Student: A phenylalanine sits amid the helices of this site, where several binder side chains meet it. What are we looking at?

Tutor: A tetratricopeptide repeat protein from Succinimonas amylolytica, possibly just one domain of it, with a helical minibinder. The structures are models, so every effect on binding is a prediction too.

Student: Here is the target: MYDESGCFNLGHLYINGHGVRQDYQQAGTYFEKACNLSNGSVCIFIGNLYADGQGVKQDYHQAKTYYEKACNLNYGLGCRYLGNLYENGEGVRQNYQTAKEYYGKACDLGHQGGCDIYRELKQKGY

And the starting binder: MPLTRRERLLRRKARILRNAAKNEEIIREAEEEYARTGDPKAGEDARYLRAFLSLNPARERVEAIERILREEQ

The two are predicted to dock like this:
């Protein structure tokens, strides 16, 4: 029985093979548990690990999954990172209108960075 | 054409700095949520992530790269 920090630490131990046999599938299992116990911040952190290939193979599809979890928990920063994927076409087909909608949600949730980007896209006619 | 060693080091430095900025944003957002709501989970997440990142500080990794780049001149 592990709390959020325990699950996150186990994920990293399995990635690095420290004290356990290296096992990326088991690391992913513990990262998913840690994200599910978070208010959203750990989900975004794990999404960034996948987006940038930090200790795991780069995988924008997995990054999107974790950003979606944070955004669906109404964590505005998660919606902003999800909007970035659509703006840049990373792991999804580029779509500025969809990006603007996610930035707008981030803004409505109180994330000022989302508000600024939403306004910029609106001024460009999206 | 393959990247030179200097180009690889500069790209690694940039990646470390970019990741550090993303991590600080996550932690700051959690700290602000804790200050606003009193939710102990937000406070625990922030402290935990800061402690985790202190085990391999970005500043020290960047300084090591910068030393190598200076020595090549």
């Amino acid at each position: 029985m592990y709390d959020e920090s325990g699950c996150f630490n186990l994920g990293h131990l399995y990635i690095n093979g420290h004290g356990v046999r290296q096992d990326y599938q088991q690391a992913g299992t513990y990262f998913e548990k840690a994200c599910n116990l978070s208010n959203g911040s750990v989900c975004i952190f794990i999404g960034n690990l996948y987006a940038d290939g930090q200790g795991v193979k780069q995988d924008y599809h997995q990054a999107k999954t974790y950003y979606e979890k944070a955004c669906n928990l109404n964590y505005g920063l998660g919606c902003r990172y999800l909007g970035n994927l659509y703006e840049n076409g990373e792991g999804v087909r580029q779509n500025y209108q969809t990006a603007k909608e996610y930035y707008g949600k981030a803004c409505d949730l109180g994330h000022q960075g989302g508000c600024d980007i939403y306004r910029e896209l609106k001024q460009k006619g999206y | 054409m393959p990247l030179t060693r200097r180009e690889r080091l500069l790209r690694r430095k940039a990646r470390i700095l970019r990741n550090a900025a993303k991590n600080e944003e996550i932690i700051r957002e959690a700290e602000e949520e804790y200050a606003r709501t009193g939710d102990p989970k937000a406070g625990e997440d922030a402290r935990y992530l800061r402690a985790f990142l202190s085990l391999n500080p970005a500043r020290e990794r960047v300084e090591a790269i910068e030393r190598i780049l200076r020595e090549e001149q």

That makes the phenylalanine target F45. Replacements are always in the binder, and each trial is compared with the working design, the best so far. What do L17→K, I26→V and L55→P do?

Tutor: I26, in helix 1, rests against target S41, I44 and F45; L17 and L55 have no lasting target contact. Predicted affinity is about unchanged, so we keep the start. The shorter valine loses F45 but retains the others, while K17 and P55 stay clear of the target.

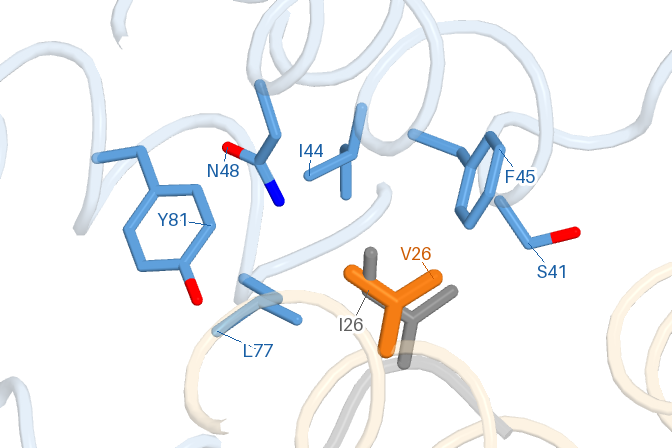
I26→V near target S41, I44 and F45, with the old side chain gray, the new one orange and target residues blue. Only one of the repeated predictions is pictured each time, with dashes for its possible hydrogen bonds; a bond that most other predictions lack is treated as absent in the text.

Student: What about Y48→L, in helix 2?

Tutor: The tyrosine lies on target S5 and F8 and hydrogen-bonds to N9. The variant outperforms in silico and becomes the working design. Leucine gives up that bond, keeps S5 and F8 and reaches target E4, while binder L49 now meets F8. A smaller side chain may let the helix settle better.

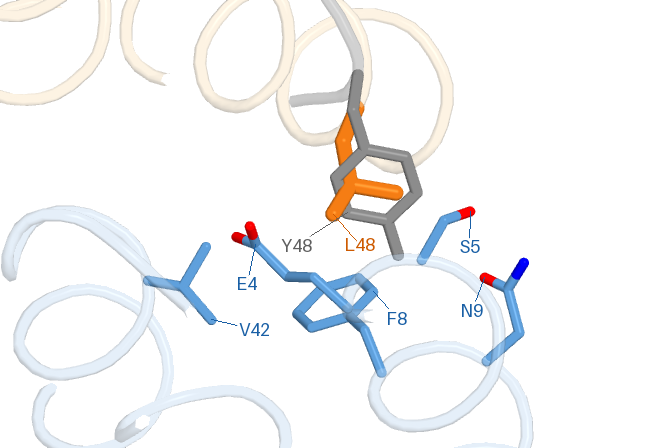
Y48→L beside target E4, S5, F8 and N9.

Student: And N19→I?

Tutor: This helix 1 asparagine touches target D52 and hydrogen-bonds to Q54. Predicted affinity is higher, and I19 is carried forward. Isoleucine leans on Q54, and binder R15 gains a bond to the target's G53 backbone, though R18 loses its salt bridge to D52. Nonpolar packing may be worth more here than a hydrogen bond that competes with water.

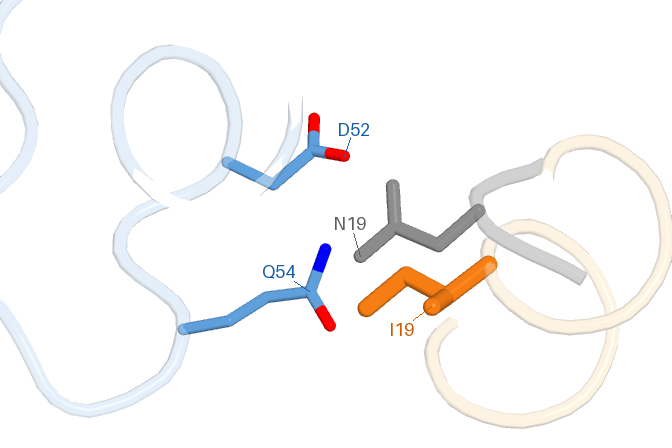
N19→I beside target D52 and Q54.

Student: Suppose we combine R15→K, L49→R and L53→Y.

Tutor: R15 hydrogen-bonds to the target backbone at D52 and G53. In helix 2, L49 nestles against target F8, V42 and F45, and L53 also touches F45. This is expected to be a much weaker binder and is dropped. The model cannot place it reliably, so its contacts are unknown. Burying arginine's charge in a nonpolar patch is a plausible cause, but the replacements cannot be separated.

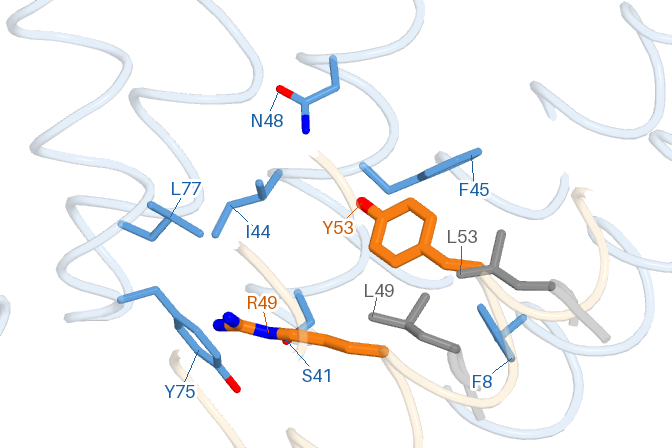
L49→R and L53→Y, with target residues including F8, I44 and F45.

Student: How about R15→K with N23→F and E33→L?

Tutor: Besides R15's backbone bonds, N23 in helix 1 sits on target F45, and E33 grazes N39. The set underperforms in silico and is not kept. F23 spreads over target F45, N48 and L49, K15 only brushes D52, and L33 skims N39 and Y75. Either the lost bonds or the bulky ring could be responsible.

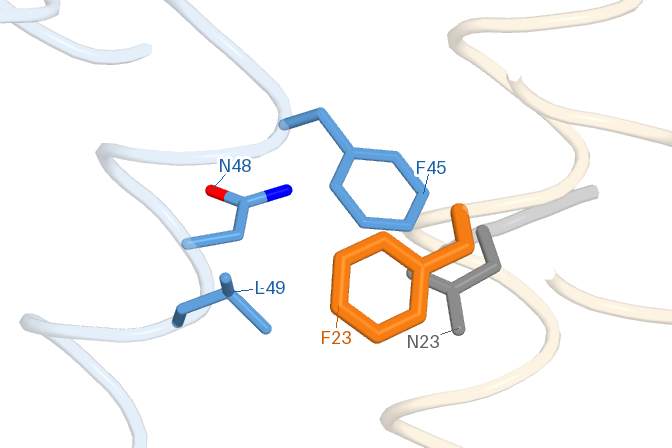
N23→F beside target F45, N48 and L49.

Student: And R15→K with L49→F and F52→I?

Tutor: R15 and L49 start as before, and F52, in helix 2, contacts target F8, H12 and F45. Predicted affinity is lower, so the working design stands. K15 keeps only the bond to D52's backbone. F49 meets target F8, S41 and V42, and I52 meets F8 and H12. Both lose F45, as does binder N23, which may explain the decline.

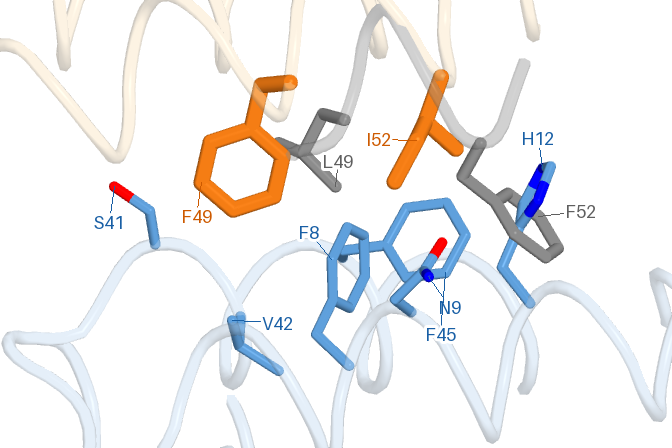
L49→F and F52→I near target F8, H12, V42 and F45.

Student: What happens with N23→D, E29→K and K41→R?

Tutor: N23 touches target F45, and E29, further along helix 1, touches L77. K41, in helix 2, lies along target L37, S38 and N39, bonding to L37's backbone. The combination is expected to hurt badly and is discarded. The binder docks differently: D23 pairs with target R80 and Y81, K29 hardly reaches D116, and R41 has no lasting partner. The altered charges may favor another arrangement, though no single replacement can be blamed.

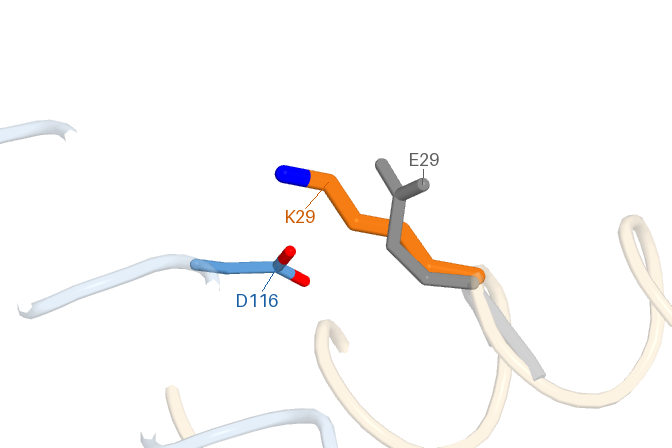
E29→K near target D116, with the old binder laid onto the new pose.

Student: What does A42→R do alone?

Tutor: This helix 2 alanine just grazes target N39. Predicted affinity is lower, and alanine stays. Arginine bonds to N39's backbone and lies against N39 and Y75, while binder D45 loses its bond to target S41. The long side chain may disturb its neighbors, but the contacts give no clear explanation.

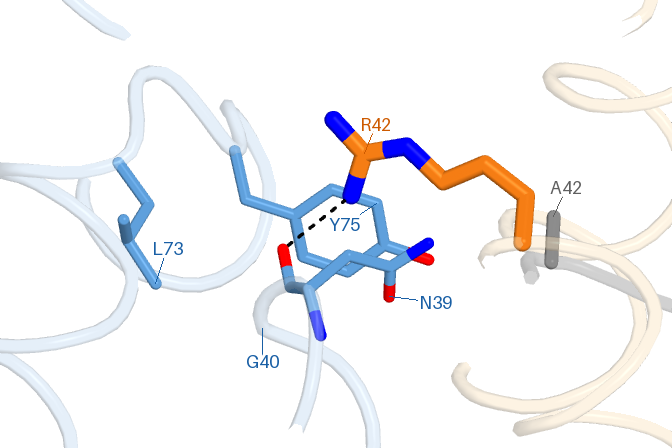
A42→R beside target N39 and Y75.

Student: And N23→Y?

Tutor: The asparagine rests on target F45. Tyrosine underperforms by a wide margin in silico and is rejected. It touches target F45 and N48, but binder R15 and D45 lose bonds to the target backbone at G53 and N39. The ring may wedge the surfaces apart.

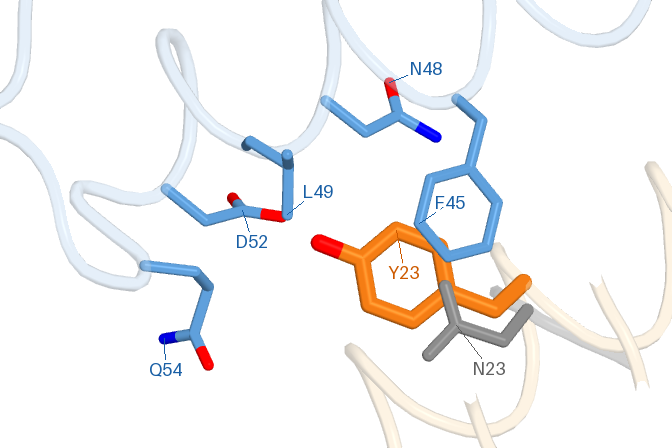
N23→Y near target F45, N48 and L49.

Student: What about D45→N, L49→M and L55→T, all in helix 2?

Tutor: D45 touches target S38 and hydrogen-bonds to S41 and N39's backbone, but sits near the like-charged E4. L49 contacts target F8, V42 and F45; L55 has no regular partner. The result is expected to be a stronger binder, and all three join the working design. N45 bonds to target E4 and touches V42, M49 fits against S41, V42 and F45, and T55 brushes H12. Elsewhere, binder R15 loses its backbone bonds, R18 pairs with target E90, and I19 moves from Q54 toward N48. Relieving the repulsion is a reasonable explanation, although the credit belongs to the set.

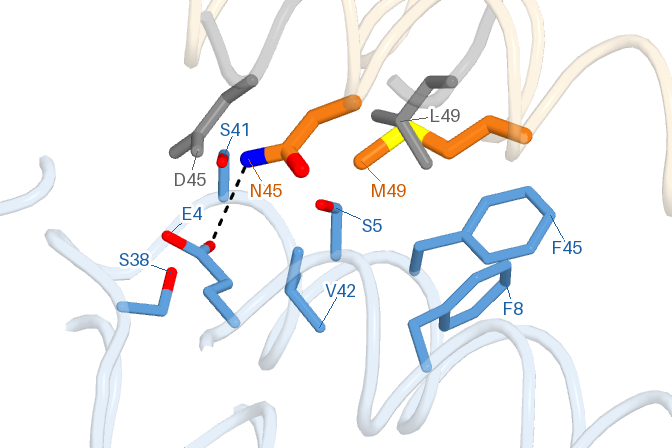
D45→N and L49→M near target E4, S41, V42 and F45.

Student: How does L53→S fare?

Tutor: The leucine presses on target F45. Predicted affinity is far lower, so leucine remains. Serine scarcely reaches the ring, and binder F52 loses target I15. A small polar group probably leaves this hydrophobic surface poorly covered.

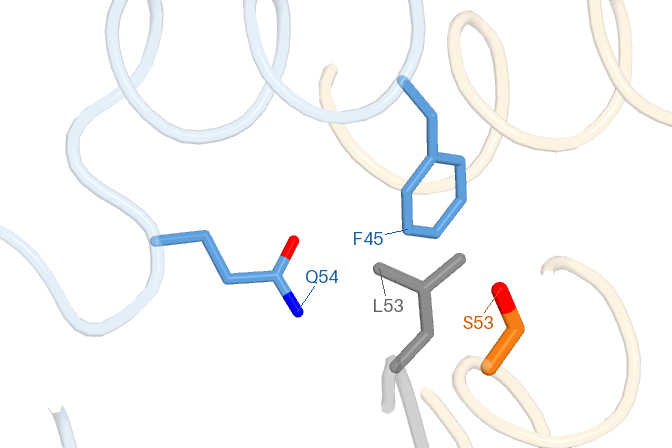
L53→S beside target F45 and Q54.

Student: What does N23→Y do in the current working design?

Tutor: Here N23 both touches target F45 and hydrogen-bonds to N48. Tyrosine is expected to hurt greatly and is left out. It contacts target F45, N48, L49 and Q54 and bonds to the backbone, yet binder R15, R18 and I19 lose contacts with D52, E90 and N48, respectively. Its bulk seems to displace its neighbors along helix 1.

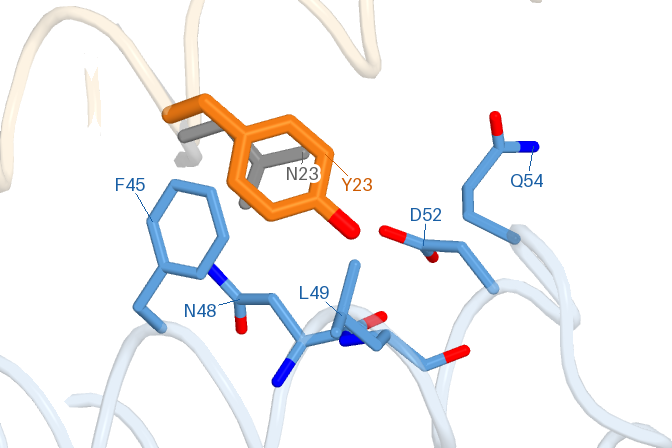
N23→Y among target F45, N48, L49 and Q54.

Student: And E29→Y?

Tutor: The glutamate now hydrogen-bonds to target Y75 and H111 and lies on L77. Predicted affinity hardly moves, and E29 stays. Tyrosine keeps only L77, suggesting that the bonds add little or that the ring compensates.

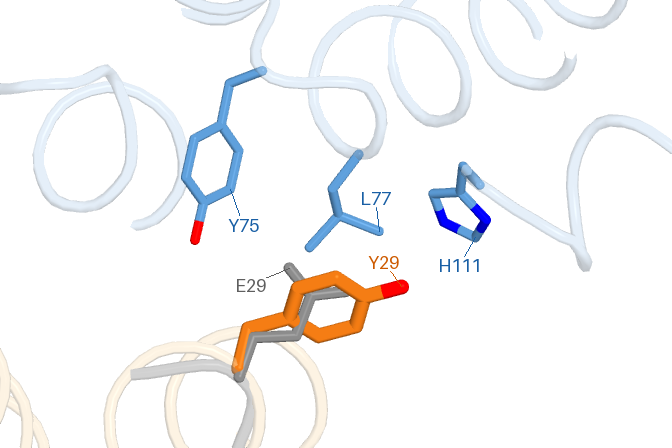
E29→Y beside target Y75, L77 and H111.

Student: What about E29→L?

Tutor: Starting from those same glutamate contacts, leucine performs about equally in silico and is not adopted. It too touches only L77. With no ring to compensate, it supports the idea that the hydrogen bonds are dispensable.

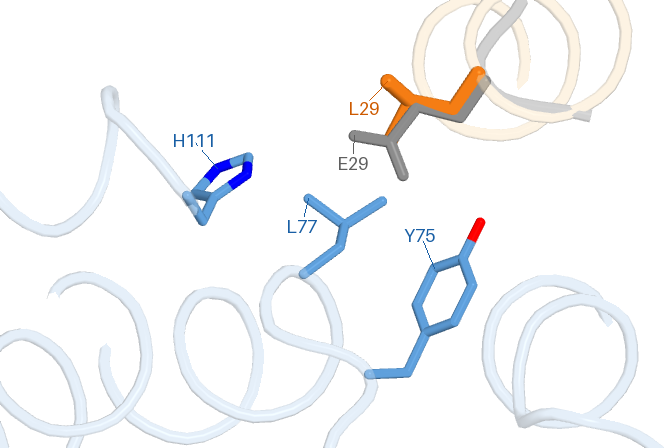
E29→L beside target Y75, L77 and H111.

Student: Take I26→N, F52→L and N56→Q together.

Tutor: I26 sits against target S41, I44, Y75 and L77. F52 spans target F8, H12, I15, F45, L49 and Q54, and N56, in a loop, bonds to Q54 through its own backbone. Predicted affinity is much lower, and the set is dropped. The pose shifts. N26 touches target S41 and I44, bonding to S41's backbone; L52 keeps only F8 and H12; Q56 comes away. Lost hydrophobic packing is a likely cause, though it cannot be assigned to one position.

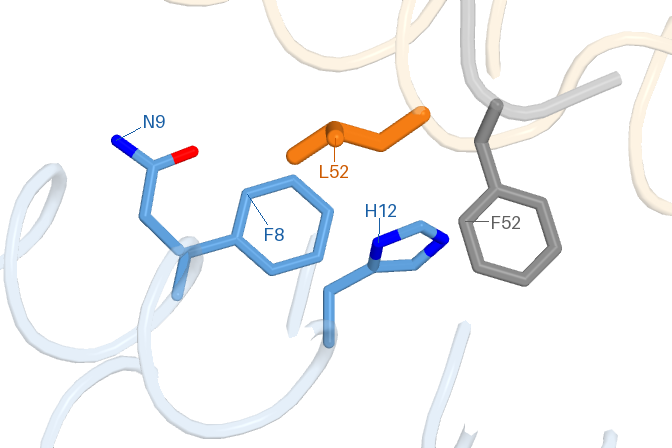
F52→L near target F8, N9 and H12, with the old binder laid onto the new pose.

Student: What about I19→V, E29→I and L48→E?

Tutor: I19 contacts target N48, A51 and D52, E29 has Y75, H111 and L77, and L48 lies on S5 and F8. No real change in affinity is predicted, so the working design holds. V19 keeps its partners, and I29 skims target Y75 and L77. E48 retains target S5 and F8, bonds to S5 and reaches N9. Position 48 may therefore need something smaller than tyrosine more than something hydrophobic.

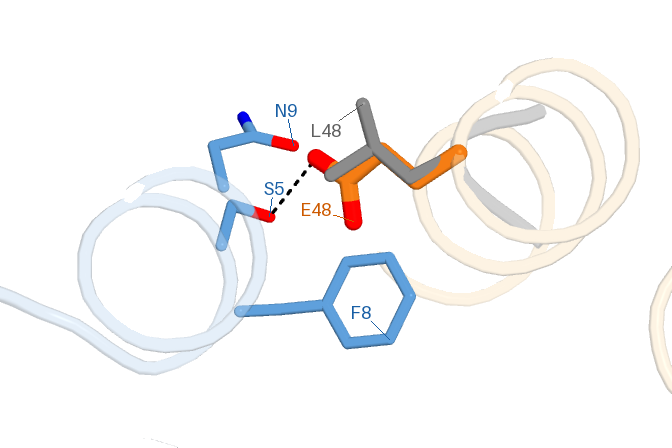
L48→E beside target S5, F8 and N9.

Student: And N23→M?

Tutor: N23 has its contact with target F45 and its bond to N48. Methionine is expected to make a far weaker binder and is not kept. It touches target F45, N48 and L49 without that bond, and binder K22 and E29 lose bonds to N84 and Y75. Even a flexible side chain seems too large here.

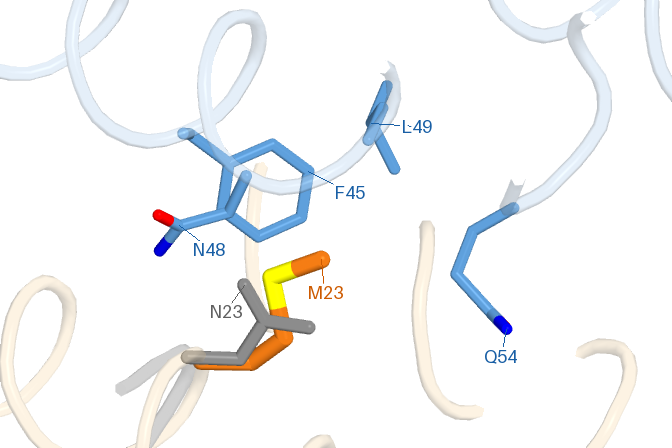
N23→M near target F45, N48 and L49.

Student: What does I19→V do by itself?

Tutor: Isoleucine rests on target N48, A51 and D52. The two designs are about level in silico, and I19 stays. Valine reaches the same residues, although binder K22 loses its bond to target N84. The extra carbon apparently matters little.

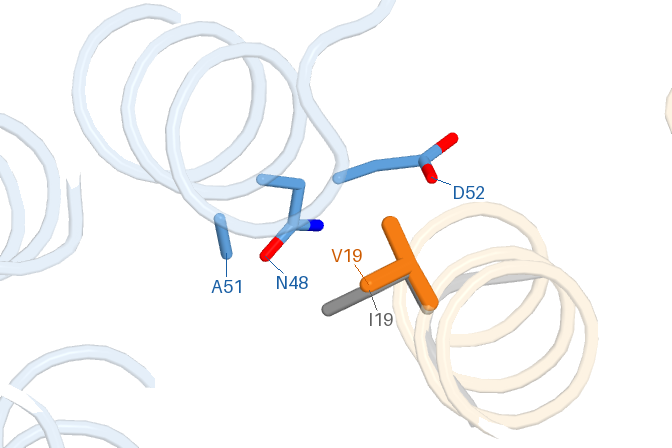
I19→V beside target N48, A51 and D52.

Student: Which design comes out best overall?

Tutor: The one carrying N19→I, D45→N, Y48→L, L49→M and L55→T. Its predicted affinity is much higher than the start's, and its interface is modeled with confidence.

Its sequence is: MPLTRRERLLRRKARILRIAAKNEEIIREAEEEYARTGDPKAGENARLMRAFLSTNPARERVEAIERILREEQ

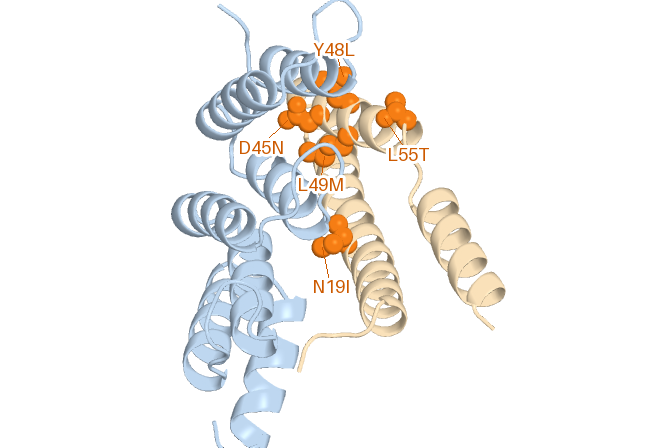
The final complex, with the target pale blue, the binder pale orange and side chains that differ from the start as orange spheres.

Student: So what does this target want from a binder?

Tutor: The predictions favor hydrophobic cover over target F45 and its neighbors, supplied by binder I26, M49, F52 and L53. The evidence is clearest for L53, since the others change only in combinations. Binder position 23 does best with small, neutral asparagine, 19 with isoleucine or valine, and 48 with something smaller than tyrosine. Neutral N45 appears to suit target E4, while position 29 accepts glutamate, leucine or tyrosine. Around this core, binder R18, E25 and R61 form salt bridges with target E90, R80 and D52, though their value is untested.

The predictions argue against bulk at binder position 23, arginine at 42 and serine at 53, and more tentatively against arginine at 49 or smaller side chains at 52. Above all, they disfavor uncovering target F45 or adding contacts that displace existing ones.